Q: How can a nanobody grip a surface where leucines, isoleucines and tyrosines lie among charged side chains? That is the problem at this site on a bacterial single-stranded DNA-binding protein.

The target is: MAGSVNKVILIGHLGRDPETRTTGAGSRVVIFSLATSESWRDRDSGERRQRTEWHNVVVYNEPLGKIAEQYLRKGSLCYLEGQLATRSYTDKDGVERKVTEILLKAFRGELALLDRAERSAPDESDYGRESSRPAHDDRRMSMGDTPRAPTSQQIDDDIPF

The starting nanobody is: EVQLVESGGGLVQPGGSLRLSCAASGFTISDFTMSWVRQAPGKGLEWIGVIRRDGSVIYNPSLKSLVTISRDNSKNTLYLQMNSLRAEDTATYYCARLPSISGGEKVSGLYIWGQGTTVTVSS

Modelled complex:
């Protein structure tokens, strides 16, 4: 990397359970939305205001995807590090749109739960070792069994590799 | 055996200060992202902050002015300094080891919690 940095760190809550999808290139990815919130006091009214930002997270990193599928659920509190990426797609009305995503790529990124989790000794964490298969029954499906209805077609076509 | 043991909790008056410790054994704390979280009675978990492997800290903005996270690698111990304590800071405080996946290696270590230490802020 010659003179630039692209790094995103988020801590927030999932809006719903992660989903597994297949990219146009045939790779499996896990996706979820992450909410971050801020609040402030309105200078004019003195009232508290709050704004929530939703972030589209795409996990290409297979070990992290397994963690996400197995342990993250709607409402889970999660820490992540990834990269910002913006892609274009054409919506159902023919309008060109842009979507910004947080990518956890192979060999890069971090994903961790801040929820209370089952305790494990180091020997037990070896049991969660790098089986490269996605969690099989998380959501009943992995790549071939969860064709999201065509509503996610744009996402599949637009997910960078 | 991997363990995290929190200590330093207790009863403190409003406005007081308290320093919590989290002694780690079975692993080196600087190899992992570590965290402090808390849970007040009857409420959900609230993250306090995350200390990354390089030592930088990310704080919950709502608590940033009240807390300081540090670690002493020679003692393999994580610390939480809390100041200007209020009744709403009454909670069980936990330290946690976050899974380490950076660098493209396989997942090592699941999320490990300590048993927690209770802080009560009361007159």

A: It has to cover greasy patches without leaving polar groups buried and unpaired. Every structure and binding effect here is computed, not measured. Numbering is sequential along each chain, with no antibody scheme.

Q: The first step changes binder Pro99 to Leu in CDR3, where proline rests on target Ala112. Does that strengthen or weaken the complex?

A: It strengthens the predicted complex, so this becomes the parent, the best design so far. Leu99 meets target Ile67 and Tyr71. Covering that hydrophobic helix face probably outweighs the contacts lost as the binder shifts, including its Arg53 salt bridge to target Glu110.

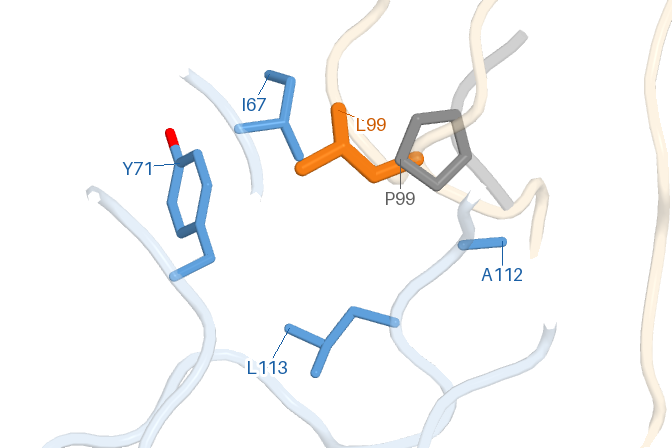
Pro99 to Leu, old side chain gray and new orange, with target Ile67, Tyr71, Ala112 and Leu113 in blue. These views use one predicted model apiece and draw its polar contacts as dashes; the text goes by what most predictions agree on, which may be fewer bonds.

Q: Say we change framework Val50 to Tyr, where valine touches target Tyr79 and Leu114. Gain, loss, or no real change?

A: A large predicted loss, so valine stays. No reliable binding arrangement emerges; the ring may be too big for the space.

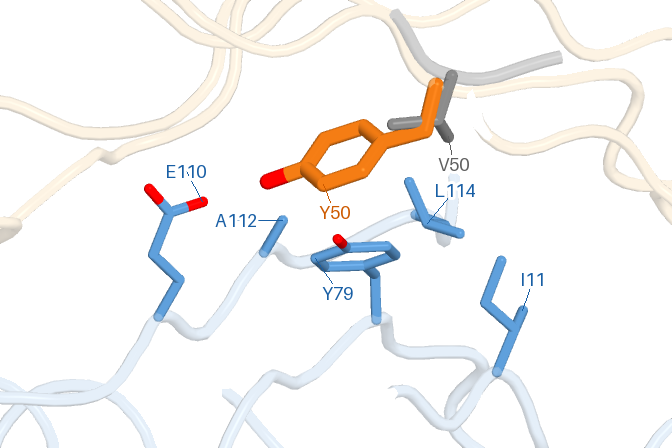
Val50 to Tyr, with target Ile11, Tyr79 and Leu114.

Q: Binder Ile58 in CDR2 contacts target Ile9 and Tyr79, while Tyr111 in CDR3 contacts target Leu113, Arg116 and Ala117. Might Ile58 to Asn with Tyr111 to Trp bind more poorly?

A: Yes, far poorer binding is expected. The binder moves, Asn58 only grazes target Ile9, and Trp111 lies against target Ser131. Lost packing at either position could be responsible.

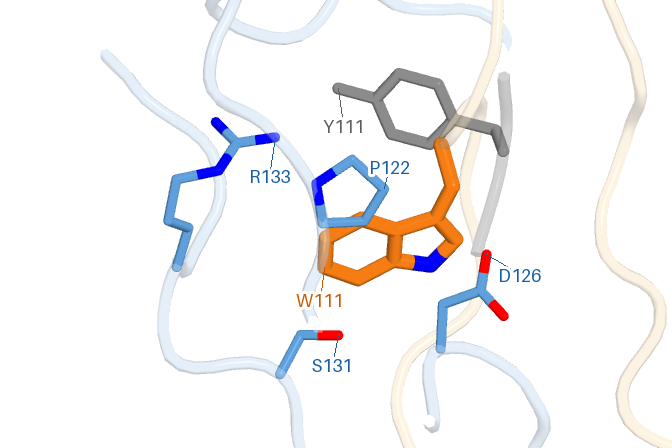
Tyr111 to Trp, with target Pro122, Asp126, Ser131 and Arg133.

Q: Gly103 in CDR3 brushes target Asn61 and the loop from Phe107 to Gly109. Does Gly103 to Ile strengthen or weaken binding?

A: Neither, by prediction. Ile103 settles against target Phe107 and Arg108 as the binder shifts, but the added contact brings no evident benefit.

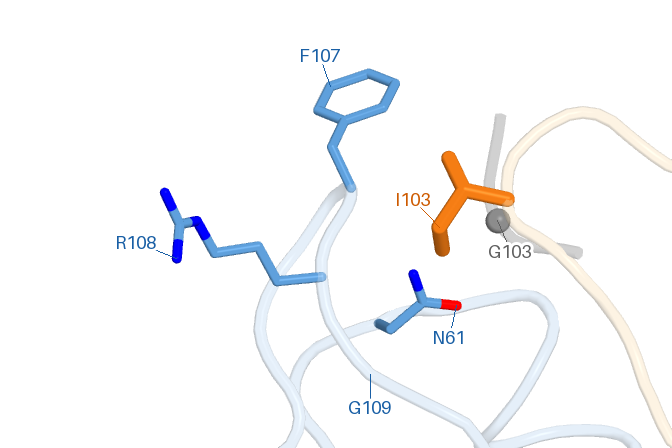
Gly103 to Ile, with target Asn61, Phe107, Arg108 and Gly109.

Q: Suppose we change binder Leu99 to Ile, where leucine covers target Ile67 and Tyr71. Gain, loss, or no real change?

A: No real change is predicted. Ile99 keeps target Ile67 and trades Tyr71 for Leu113, apparently an even hydrophobic exchange.

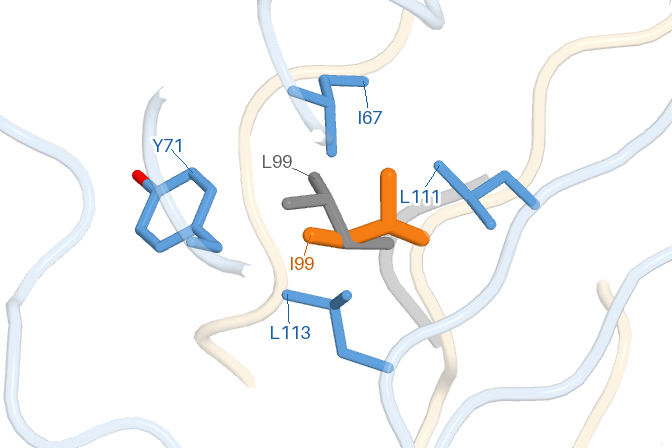
Leu99 to Ile, with target Ile67, Tyr71 and Leu113.

Q: Lys106 in CDR3 leans on target Phe107. Might Lys106 to Ser weaken binding?

A: No, similar binding is expected. The binder shifts and Ser106 just skims target Pro63, suggesting that the lysine contact is dispensable.

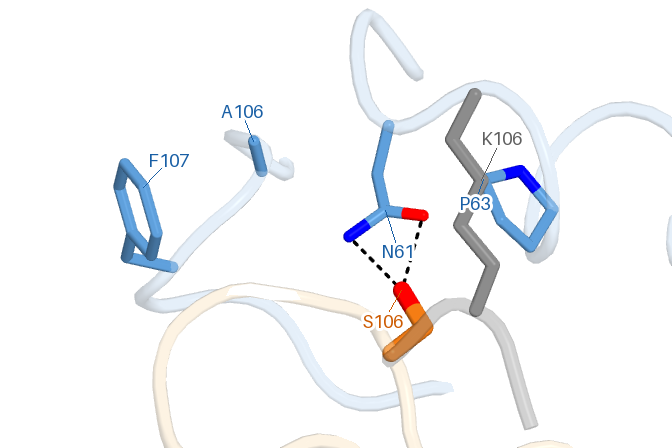
Lys106 to Ser, with target Asn61, Pro63 and Phe107.

Q: Does binder Leu99 to Glu, at the contact with target Ile67 and Tyr71, tighten or loosen the complex?

A: It loosens the modelled complex. Glu99 hardly reaches target Leu111 and Ala112. Binder Arg53 regains its salt bridge in the new orientation, but that seemingly cannot repay uncovering the helix.

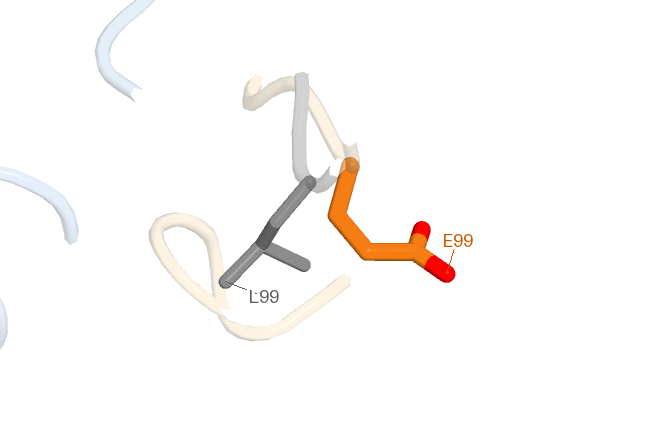
Leu99 to Glu, with no target residue near enough to draw.

Q: Thr33 in CDR1 hydrogen-bonds to target Glu110. Arg52 in CDR2 hydrogen-bonds to target Tyr79 and pairs with Glu81, near the like charge of target Lys7. Is Thr33 to His with Arg52 to Met a gain, a loss, or neither?

A: A predicted loss. His33 touches target Tyr79 and hydrogen-bonds to Glu81 and Glu110, while Met52 meets target Ile9. Losing the arginine's salt bridge may be the cost, though neither mutation is tested alone.

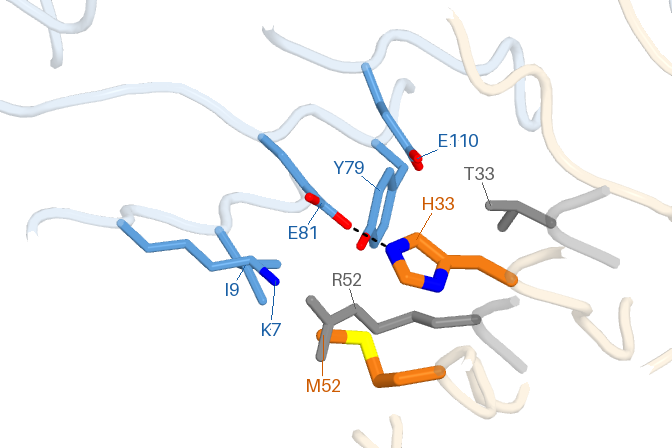
Thr33 to His and Arg52 to Met, with target Ile9, Tyr79, Glu81 and Glu110.

Q: Ser35 in CDR1 grazes target Leu114, and binder Lys106 touches target Phe107. Might Ser35 to Arg with Lys106 to Arg bind more poorly?

A: Yes, poorer binding is expected. Arg35 hydrogen-bonds to the backbone of target Leu113 and Leu114, but Arg106 has no stable partner, and binder Leu45 leaves target Arg116. Fitting a long, charged side chain at 35 may displace the binder.

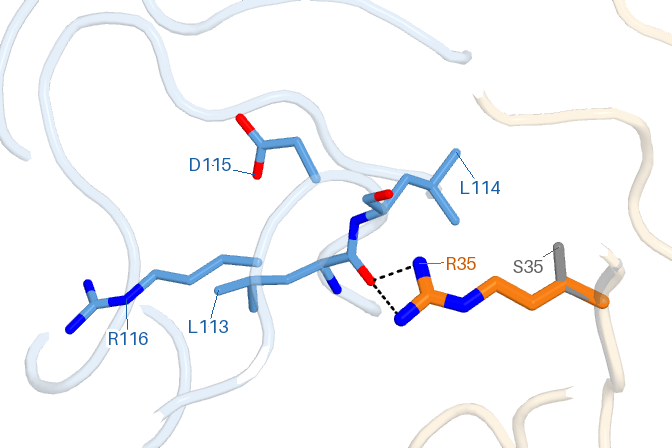
Ser35 to Arg, with target Leu113, Leu114, Asp115 and Arg116.

Q: Binder Gly103 skims the target's Phe107 loop, and binder Tyr111 rests on target Leu113, Arg116 and Ala117. Does Gly103 to Glu with Tyr111 to Gln strengthen or weaken the complex?

A: Neither, as modelled. The binder shifts, Glu103 brushes target Phe107, and Gln111 hydrogen-bonds to the backbone of target Leu113, perhaps compensating for the missing ring.

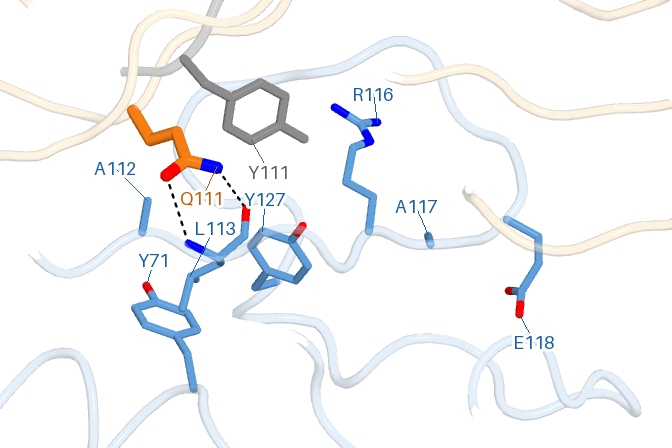
Tyr111 to Gln, with target Leu113, Arg116 and Ala117.

Q: Say we change binder Leu99 to Lys, against target Ile67 and Tyr71. Gain, loss, or no real change?

A: A computed loss. The binder moves and Lys99 keeps only target Ile67. As with glutamate, a charge seems ill suited to this greasy patch.

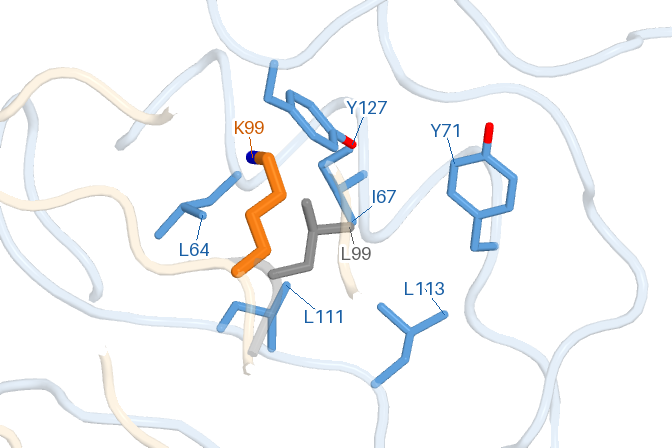
Leu99 to Lys, with target Leu64, Ile67 and Tyr71.

Q: Might binder Lys106 to Asn, at the contact with target Phe107, bind less well?

A: No, predicted binding is similar. Asn106 finds no lasting contact as the binder shifts, again suggesting that lysine contributes little.

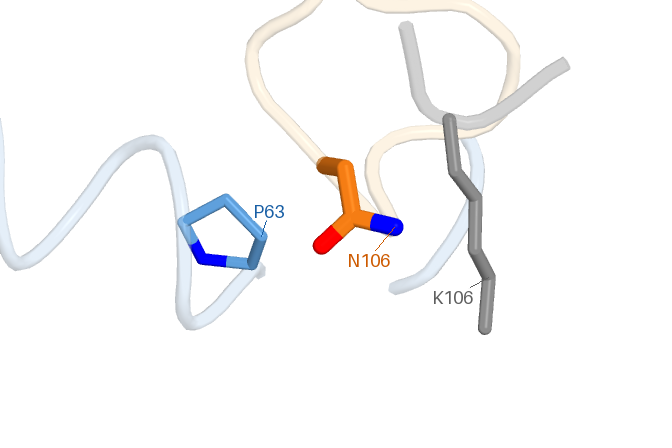
Lys106 to Asn, with target Pro63.

Q: Asp31 in CDR1 has no consistent target partner. Does Asp31 to Ser strengthen or weaken the complex?

A: Neither, in the prediction. Serine also makes no stable contact, which probably explains the indifference.

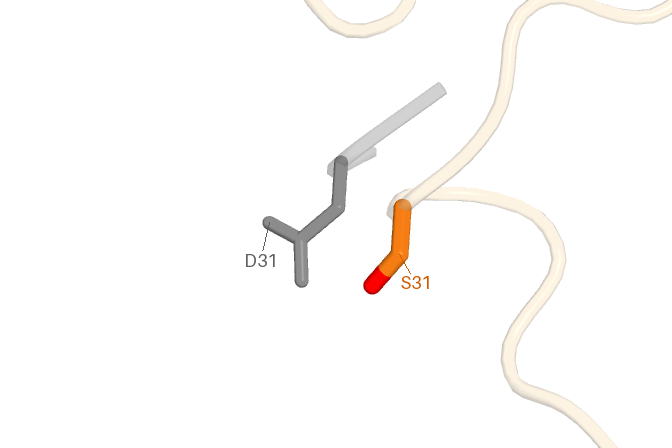
Asp31 to Ser, with no target residue near enough to draw.

Q: Take binder Gly103 to Trp, where glycine lightly touches the target's Phe107 loop. Gain, loss, or no real change?

A: No real change is expected. Even this large ring only grazes target Phe107, so it likely buries little surface.

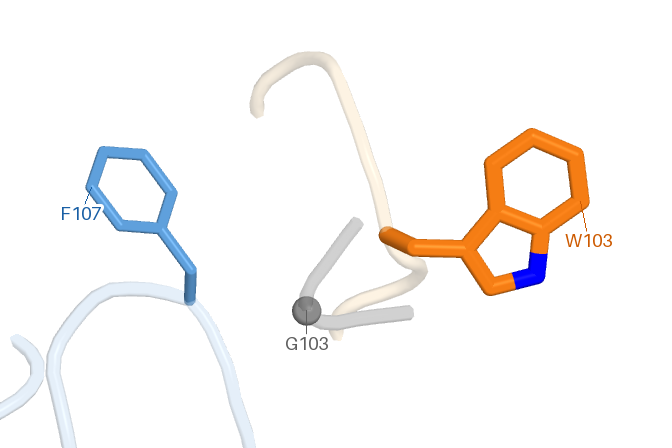
Gly103 to Trp, with target Phe107.

Q: Binder Ser35 brushes target Leu114, and binder Lys106 rests on target Phe107. Might Ser35 to Tyr with Lys106 to Val bind more poorly?

A: No, similar binding is expected, so the parent still carries only Pro99 to Leu. Tyr35 presses against target Leu114, while Val106 skims target Pro63 and Ile67. The shift costs binder Leu45 and Ile101 some packing, possibly cancelling any benefit.

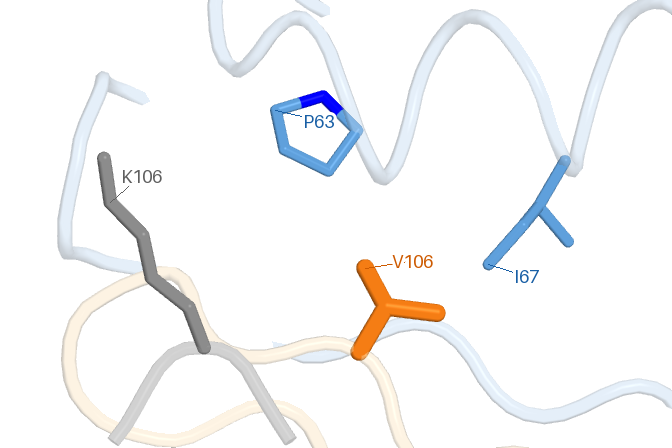
Lys106 to Val, with target Pro63 and Ile67.

Q: Binder Thr33 hydrogen-bonds to target Glu110, and Ile101 in CDR3 touches target Pro63 and Leu64. Does Thr33 to Phe with Ile101 to Ala strengthen or weaken the complex?

A: It strengthens the predicted complex, and both mutations join the parent. Phe33 lies against target Tyr79, and Ala101 forms a backbone-to-backbone hydrogen bond with target Leu111. Binder Arg53 and Ser102 now engage target Glu110. The ring may add packing while alanine lets CDR3 approach the strand, but their shares cannot be separated.

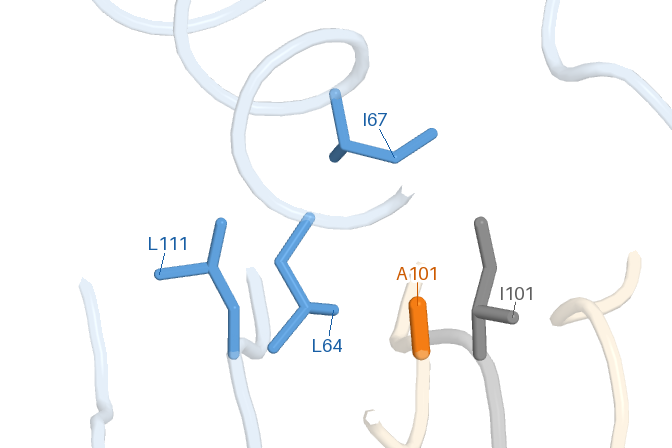
Ile101 to Ala, with target Leu64, Ile67 and Leu111.

Q: In this parent, neither Asp31 nor Lys106 holds a target contact. Say we combine Asp31 to Ser with Lys106 to Gly. Gain, loss, or no real change?

A: A predicted gain, and both are kept. Neither new residue steadily touches the target, so direct contacts do not explain it. As the binder shifts, its Phe33 gains target Ala112 and its Trp47 regains target Leu114, while its Ser102 and Tyr111 lose hydrogen bonds. Glycine might let CDR3 relax, but the neutral result for Ser31 alone comes from a different parent, so credit stays with the pair.

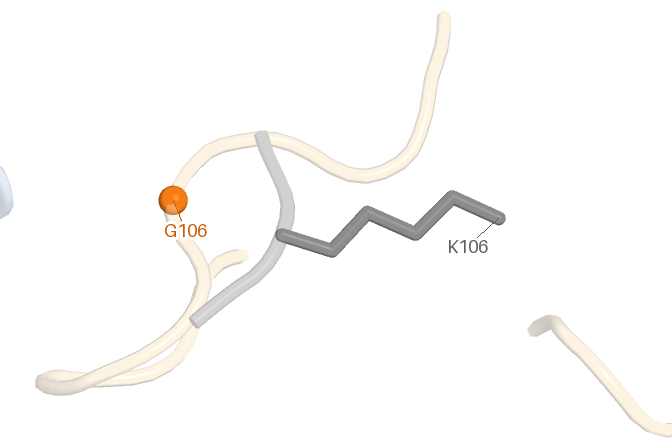
Lys106 to Gly, with no target residue near enough to draw.

Q: Which design is best overall?

A: The one carrying Asp31 to Ser, Thr33 to Phe, Pro99 to Leu, Ile101 to Ala and Lys106 to Gly. It is predicted to bind far better than the start, with a confidently modelled interface.

Its sequence is: EVQLVESGGGLVQPGGSLRLSCAASGFTISSFFMSWVRQAPGKGLEWIGVIRRDGSVIYNPSLKSLVTISRDNSKNTLYLQMNSLRAEDTATYYCARLLSASGGEGVSGLYIWGQGTTVTVSS

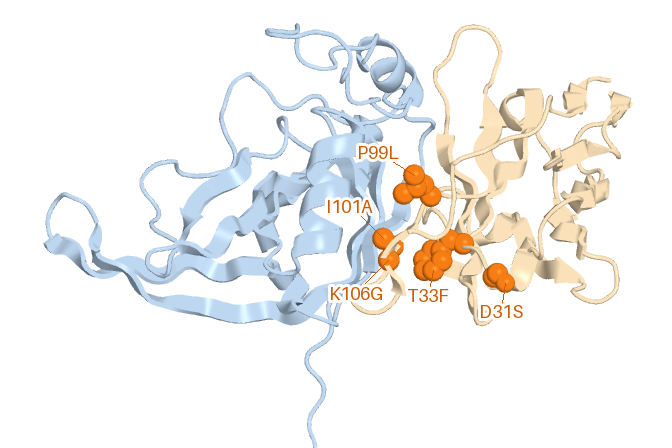
The final complex, target pale blue and binder pale orange, with the mutated side chains as orange spheres.

Q: What does this target want from a binder?

A: The predictions favor a hydrophobic side chain at binder position 99, leucine or isoleucine, against the helix bearing target Ile67 and Tyr71. Binder Trp47, Val50, Ile58 and Leu98 cover the nonpolar surface around target Ile11, Tyr79 and Leu114, while binder Arg52 and Arg53 pair with target Glu81 and Glu110. The CDR3 backbone at 99, 101 and 103 hydrogen-bonds to target Leu113, Leu111 and Gly109.

In the binder, they also favor aromatic Phe33 together with small Ala101, and Ser31 together with Gly106. Larger side chains at 103 bring no evident gain. They disfavor either charge at 99 and tyrosine at 50, along with the pairs Asn58 with Trp111, His33 with Met52, and Arg35 with Arg106.